The starting design is a 92-residue helical minibinder, and its target is a bacterial peptide-methionine (S)-S-oxide reductase.

Target sequence: MTEMKYIGFGGGCHWCTEAVFQSIKGVDTVYQGWIGSIGDEREWSEAVLVRYNPDRVSLATLIEAHLLTHSSESNHSFRHKYRSAVYTMSTDENEQSSGIIKSLAAKTNTDYICQALPFRKFKSNVNVFLNYYQTRKDAPFCTRYIEPKLRITQQL

Starting design: NEEKEEYIDEAFMNLNEIAFEFLDFMDDEAEDLMQEIAQLISGKDKENYEKIEKILMKLYEKLLKKMKNAKDKEILERIFKKIFENVKKIYQ

The predicted pose of the binder on its target:
Amino acid sequence: MTEMKYIGFGGGCHWCTEAVFQSIKGVDTVYQGWIGSIGDEREWSEAVLVRYNPDRVSLATLIEAHLLTHSSESNHSFRHKYRSAVYTMSTDENEQSSGIIKSLAAKTNTDYICQALPFRKFKSNVNVFLNYYQTRKDAPFCTRYIEPKLRITQQL
Amino acid sequence: NEEKEEYIDEAFMNLNEIAFEFLDFMDDEAEDLMQEIAQLISGKDKENYEKIEKILMKLYEKLLKKMKNAKDKEILERIFKKIFENVKKIYQ
Repeated sequence: MTEMKYIGFGGGCHWCTEAVFQSIKGVDTVYQGWIGSIGDEREWSEAVLVRYNPDRVSLATLIEAHLLTHSSESNHSFRHKYRSAVYTMSTDENEQSSGIIKSLAAKTNTDYICQALPFRKFKSNVNVFLNYYQTRKDAPFCTRYIEPKLRITQQL
Repeated sequence: NEEKEEYIDEAFMNLNEIAFEFLDFMDDEAEDLMQEIAQLISGKDKENYEKIEKILMKLYEKLLKKMKNAKDKEILERIFKKIFENVKKIYQ
């Protein structure tokens, strides 16, 4: 039996990020809320924690999906709320994730602001706002902001 | 109608903003109040308007009691003013 792995992602609204990762085959569970790292990144920022089967989807695919579905090139004024990051569970995973981001940046000639940061803490959103896309598919927010991202993940 | 759906989205985004800004103050009761507010808004029954405002005020007062500085109080008041306005527009 393959053991499931965990990885965190932040960089856009966590309702959007939740829907993106829920759409990816090999992702078992998406926990939606906030993640804090260490040092200067210790404050809560909107994020998801992803449980996935590494035999069905690679870390590289998950990171690529993330970079394609949020404003990963922009250091805009909302970065305290929407820190662009991959939150890793070990030093080895941090090095791997940093390498993947650099490889994708070189391949696409893109300067990503996304960082691989250590995971320190997670807090779940209130229950009523979990699985937002699934519970409010027809809302203007979902049509306007979520569905275009899902078209991108369908191609991965 | 479509206008009401926009105000519902706005109210939910405002509630989500409260959850973020005051995350460290969200005890079980505060979360239950938010859930009840969101469920009543989703129900769209016009009789819910007064009940929603009551529960919103209860949540506001609960969080306000925990605020220790003027900046947090100003942020709380600003967000709740938006929520009250959007809820009113849903039921106009």

The binder's first helix supplies most of the interface. Near its start, E5 and D9 form salt bridges with target R136, and E6 forms one with target R144. Further along, F12, M13, L15 and N16 meet a largely aromatic patch that includes target W15, F129, Y132 and F141, while A19, F20 and L23 lie against target W34. From the second helix, E31 pairs with target K123, and Q35 and A38 rest on target V128.

All structures and binding outcomes here come from computation, and none has been measured. Each trial makes a mutation in the parent, meaning the best design so far, and is compared with it.

## Trial 1: N1S

What does N1S do at the binder's amino terminus?

Prediction: Affinity is essentially unchanged. Neither asparagine nor serine makes a lasting contact with the target from this loop position. Binder A19 loses its contact with target W34, at no evident cost. The parent is kept.

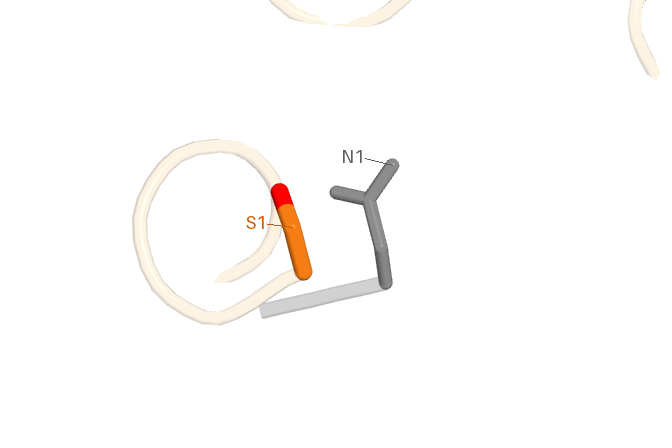
N1S, with no target residue near enough to draw; close-ups show the old side chain in gray, the new one in orange and target residues in blue. Dashes in these pictures mark polar contacts in a single prediction; the text goes by what most predictions agree on, which may be fewer bonds.

## Trial 2: F12L

How does the first helix respond when F12L replaces an aromatic ring with a branched chain?

Prediction: Affinity stays about level. Leucine lies against target F129, Y132 and R136, just as phenylalanine does, which suggests that a nonpolar side chain can serve here without a ring. Binder D9 adds a hydrogen bond to target Y132 and binder M34 reaches target F129, but there is no net benefit and the mutation is not retained.

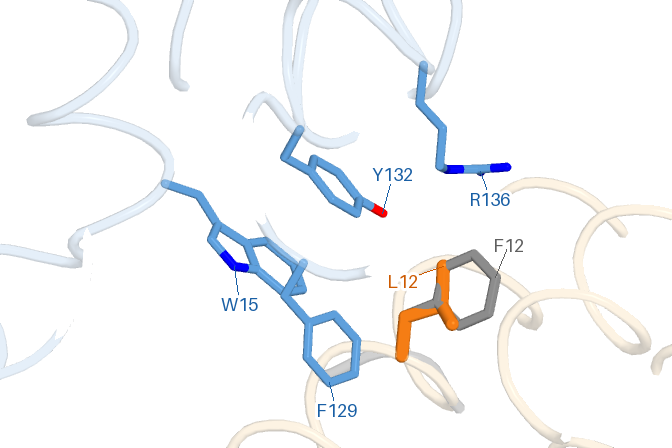
F12L with target W15, F129, Y132 and R136.

## Trial 3: D9H

What follows from D9H, which puts an imidazole beside target R136?

Prediction: Affinity decreases. The parent's aspartate forms a salt bridge with R136, hydrogen-bonds to the backbone of target F141 and rests against that residue. Histidine, larger and mostly uncharged, keeps only the packing. Binder E6, F12 and M13 also lose contact with target P140, Y132 and F141, respectively, so the carboxylate may help seat this whole stretch of helix. D9 stays.

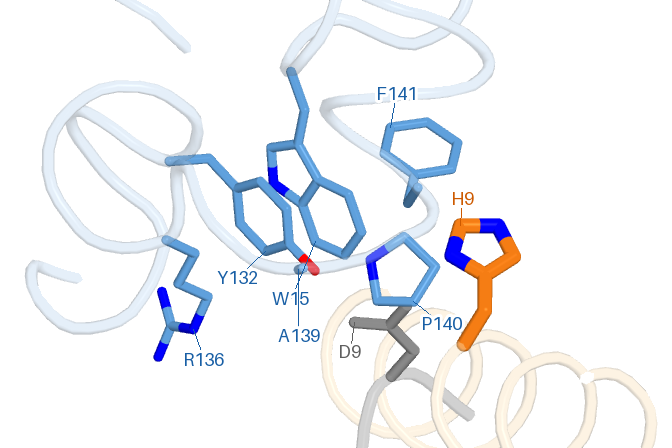
D9H with target W15, Y132, R136, A139, P140 and F141.

## Trial 4: D9Y

How does D9Y, with a phenol ring at the same position, compare with the parent?

Prediction: Affinity decreases sharply. No reliable binding arrangement emerges, so tyrosine's contacts cannot be described. It lacks the charge that pairs aspartate with target R136, and its bulk may be hard to fit where a short side chain meets the backbone of target F141. The mutation is dropped.

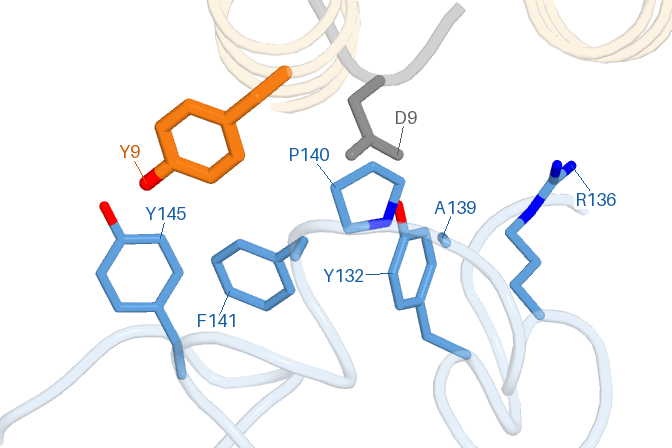
D9Y with target Y132, R136, A139, P140, F141 and Y145.

## Trial 5: D9T

What happens with D9T, which offers a small side chain bearing a hydroxyl?

Prediction: The result is a decrease in affinity. Threonine still touches target F141, but the hydrogen bond to its backbone and the salt bridge with target R136 are gone. Binder F12 and M13 again lose target Y132 and F141. Since small and large replacements both fall short, the missing carboxylate is the likeliest common cause. The parent keeps D9.

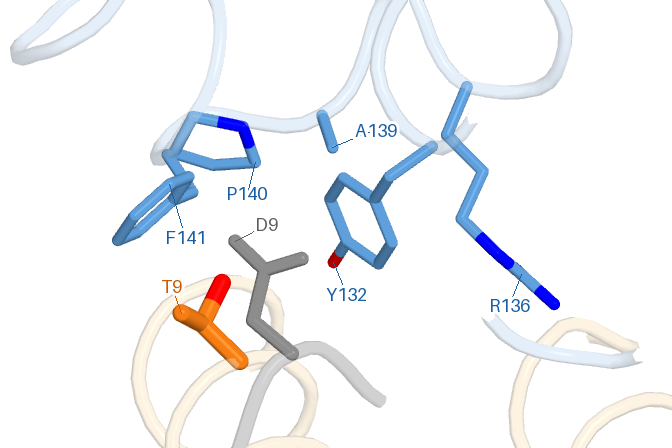
D9T with target Y132, R136, A139, P140 and F141.

## Trial 6: F12M

What is the effect of F12M, a flexible nonpolar chain in place of the ring?

Prediction: There is little change in affinity. Methionine holds on to target F129 but gives up the contacts with target Y132 and R136. Binder N16 and M34 both gain contact with F129, which may offset the loss. The parent remains as it is.

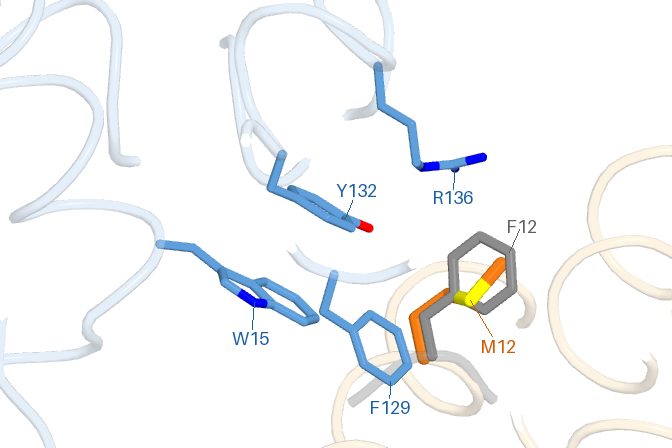
F12M with target W15, F129, Y132 and R136.

## Trial 7: L23A

How does the design fare when L23A trims a side chain to a methyl group?

Prediction: Affinity decreases. Leucine spans target W34, W44 and K123, whereas alanine reaches only K123. Binder A19 also comes away from W34, although binder M34 picks up target F129. The two tryptophans present a broad nonpolar surface that a methyl group is probably too small to cover. Alanine is not carried forward.

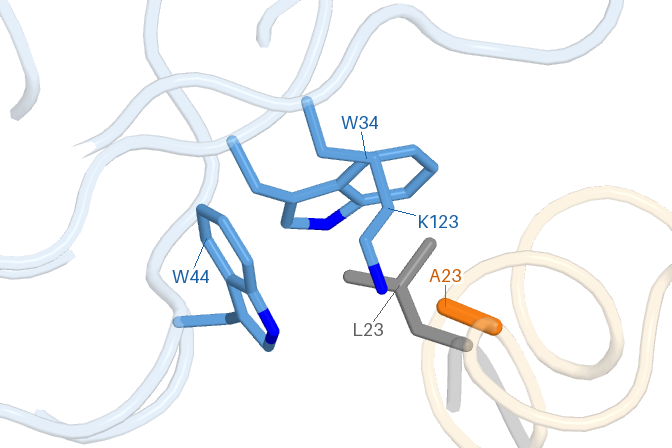
L23A with target W34, W44 and K123.

## Trial 8: E17D

What comes of E17D, which shortens an acidic side chain near target K81?

Prediction: Affinity holds roughly steady. Glutamate only grazes K81, while aspartate forms a salt bridge with it, and binder D9 gains a hydrogen bond to target Y132. A charge pair at the edge of an interface competes with water, which may be why this one brings no clear advantage. E17 is retained.

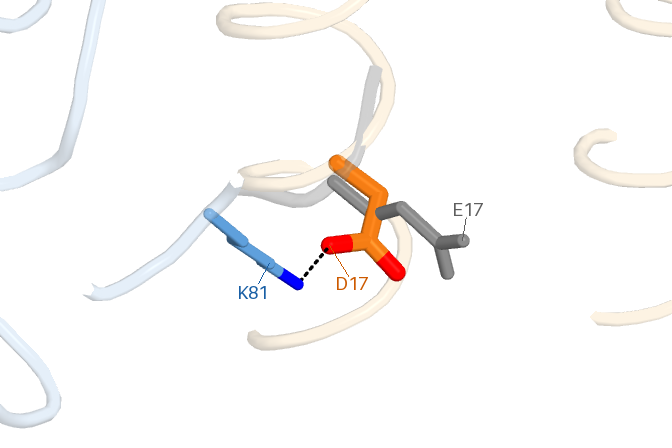
E17D with target K81.

## Trial 9: A38G

What does A38G do by removing a methyl group from the second helix?

Prediction: Affinity increases. Alanine rests on target V128, which glycine hardly touches. The gains appear on the binder's first helix: E5 makes a backbone hydrogen bond with target R136, I8 packs against R136, and D9 hydrogen-bonds to target Y132. Glycine usually destabilizes a helix, but the extra room may let the binder settle differently. The Y132 bond is unlikely to be the whole explanation, since F12L and E17D also produce it. A38G becomes part of the parent.

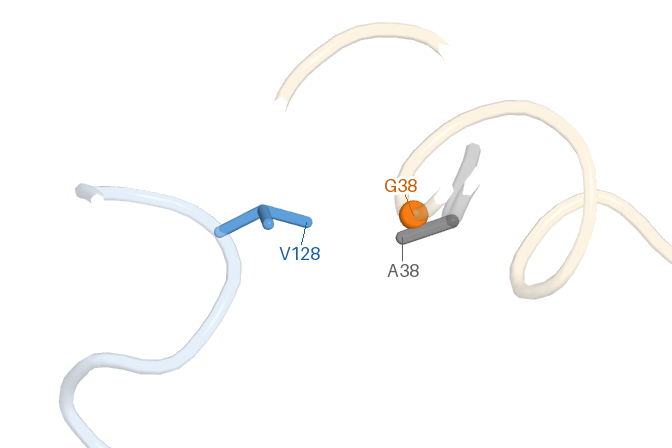
A38G with target V128.

## Trial 10: L23I

With G38 in place, how does L23I, which shifts the side chain's branch point, compare?

Prediction: An increase in affinity results. Isoleucine meets the same target residues as leucine, W34, W44 and K123, so the contacts alone do not explain the gain. It restates the need for nonpolar bulk suggested by L23A, and its shape may fit the tryptophans more closely. The parent is now A38G/L23I.

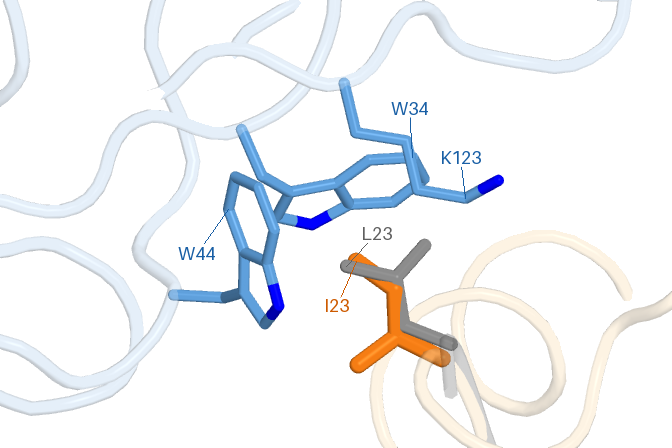
L23I with target W34, W44 and K123.

## Trial 11: N16L

What happens when N16L swaps an amide for a hydrocarbon of similar size?

Prediction: Affinity decreases steeply, and the variant has no dependable modelled placement on the target. In the parent, asparagine lies against target W15 and hydrogen-bonds to target H14 and N125. Leucine cannot make those bonds, and would probably leave both polar groups covered but without a partner. N16 is kept.

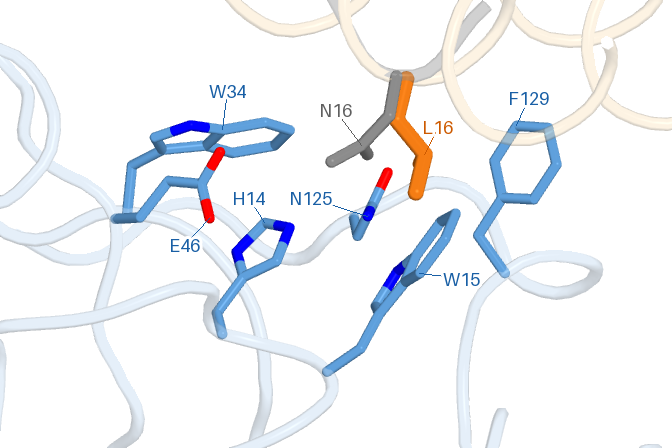
N16L overlaid on the parent's pose, with target H14, W15, W34, E46, N125 and F129.

## Trial 12: K58E

What is the consequence of K58E, a charge reversal in the third helix?

Prediction: Affinity is about the same. Neither lysine nor glutamate engages the target in any sustained way, so the charge here appears to matter little to the interface. The parent does not change.

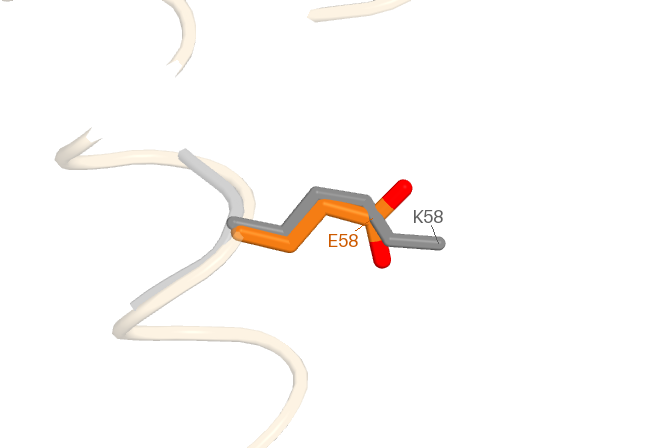
K58E, with no target residue near enough to draw.

## Trial 13: E31D

How does E31D, a shorter acid facing target K123, affect the design?

Prediction: No appreciable shift in affinity occurs. Aspartate keeps glutamate's contact with target V126 but loses the salt bridge with K123, and binder Q35 no longer touches V126. This charge pair seems far more dispensable than the interactions of binder D9. The parent keeps E31.

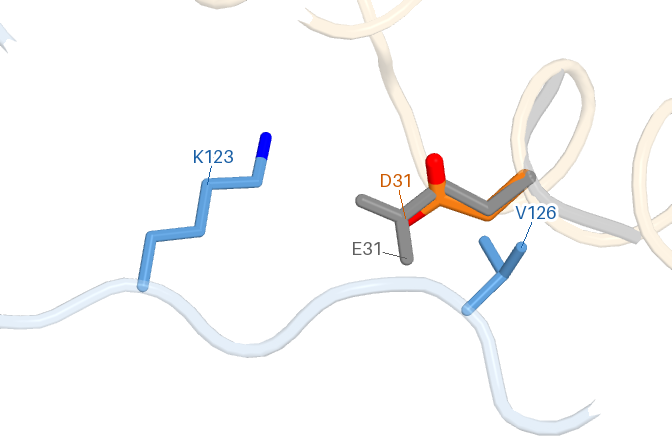
E31D with target K123 and V126.

## Trial 14: A30E

What does A30E do by adding a negative charge to the second helix?

Prediction: Affinity remains close to the parent's. Although it neighbors binder E31, position 30 has no persistent target contact as either alanine or glutamate, so the new charge has no evident partner there. The mutation is set aside.

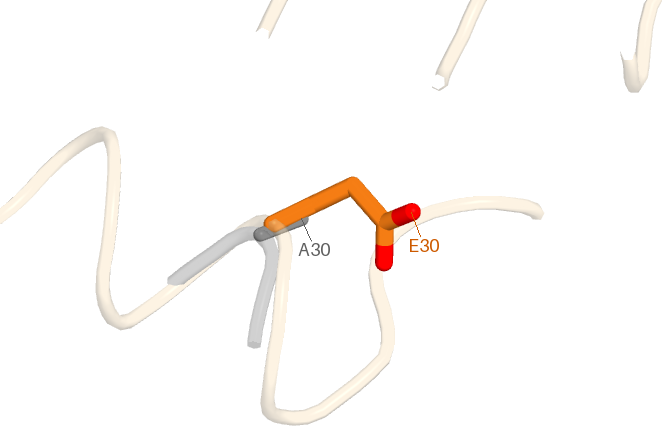
A30E with no target residue in drawing range.

## Trial 15: F12M

How does F12M behave in the A38G/L23I parent?

Prediction: Once again, affinity barely moves. In this parent, phenylalanine touches target W15, F129, Y132 and R136, and methionine keeps F129 and Y132. A close approach between like charges, binder K44 and target R136, also disappears, perhaps balancing the lost packing. Every residue tried at position 12 is nonpolar and reaches F129, which may be what counts most. F12 stays.

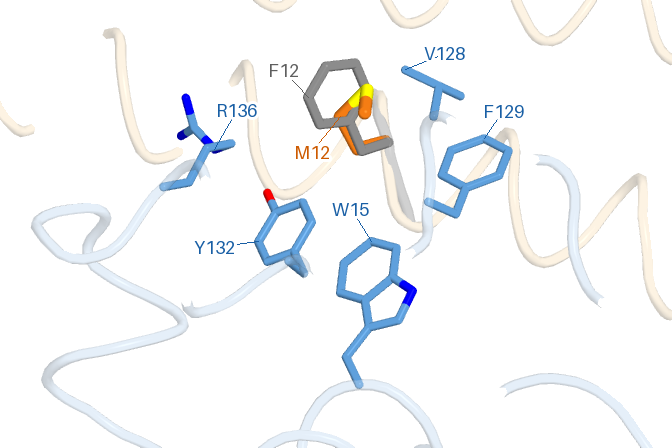
F12M with target W15, V128, F129, Y132 and R136.

## Trial 16: E2Y

What results from E2Y, which places an aromatic ring at the start of the first helix?

Prediction: Affinity is much as before. Glutamate only brushes target P140, whereas tyrosine packs against it. Aromatic rings often sit well on proline, but this contact lies at the margin of the interface, near a helix end that may be mobile. Tyrosine is not adopted.

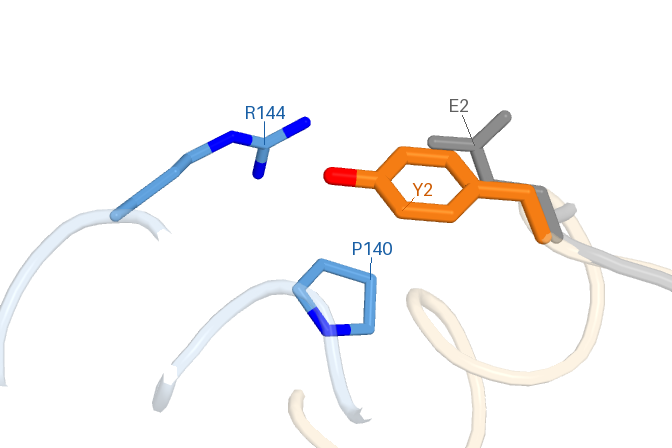
E2Y with target P140 and R144.

## Trial 17: F20T

How does F20T, which exchanges a large ring for a small polar side chain, turn out?

Prediction: Affinity increases. Phenylalanine rests on target W34 and K81. Threonine keeps both contacts, adds one with target E46, and hydrogen-bonds to W34 and E46. The site appears more polar than its tryptophan suggests: a hydroxyl can pair with an indole NH and a carboxylate, which a phenyl ring cannot do in the same way. Binder Q35 loses contact with target V126, but the balance is favorable and F20T joins the parent.

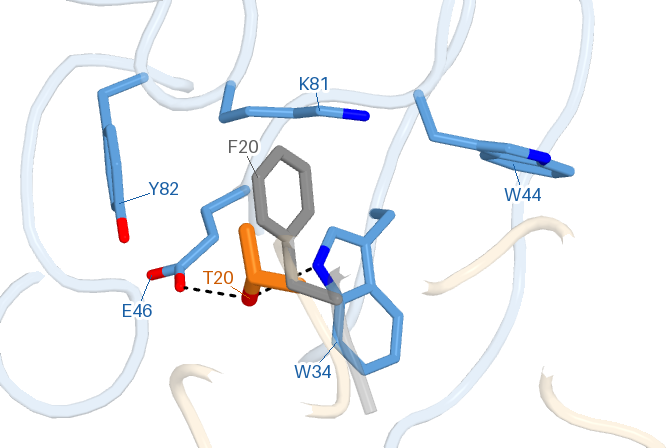
F20T with target W34, W44, E46, K81 and Y82.

## Trial 18: N16I

In the A38G/L23I/F20T parent, what is the effect of N16I?

Prediction: Affinity decreases. Isoleucine keeps the contact with target W15 and adds one with target F129, but asparagine's hydrogen bonds to target H14 and N125 are lost. Binder T20 also stops packing against target E46. Together with N16L, this suggests that nonpolar contact does not make up for the amide's bonds. N16 is retained.

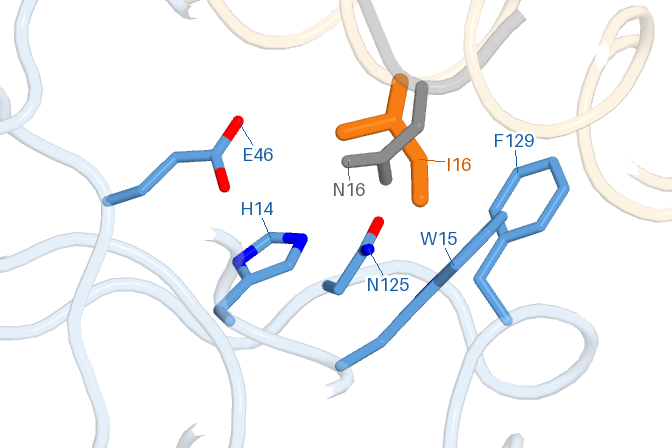
N16I with target H14, W15, E46, N125 and F129.

## The final design

The best design overall is A38G/L23I/F20T. Its predicted affinity is much higher than that of the starting design, and its interface is modelled with confidence.

Final sequence: NEEKEEYIDEAFMNLNEIATEFIDFMDDEAEDLMQEIGQLISGKDKENYEKIEKILMKLYEKLLKKMKNAKDKEILERIFKKIFENVKKIYQ

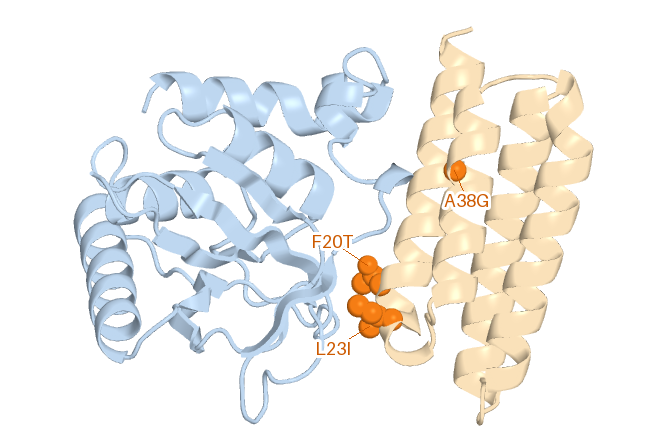
The final complex, with the target in pale blue, the binder in pale orange and the side chains that differ from the start as orange spheres.

## What this target wants

The predictions favor a first helix held by precise polar contacts amid nonpolar packing. Binder position 9 does best as aspartate, pairing with target R136 and hydrogen-bonding to Y132 and the F141 backbone. Position 16 favors asparagine, whose amide serves target H14 and N125. Position 20 prefers threonine to phenylalanine, apparently for its hydrogen bonds to target W34 and E46.

Position 23 calls for nonpolar bulk against target W34 and W44, with isoleucine ahead of leucine. Position 12 accepts phenylalanine, leucine or methionine against target F129. On the second helix, glycine is favored over alanine at position 38, opposite target V128. Binder E5, E6, I8, M13, L15, A19, M34 and Q35 also contact the target in the final model, but their preferences are untested.

The changes to avoid are removing the carboxylate at position 9, putting a nonpolar residue at 16 and shrinking 23 to alanine. The mutations tried at the edge of the interface, at positions 2, 17 and 31, or away from it, at 1, 30 and 58, leave predicted affinity about where it was, even when they make or break a salt bridge.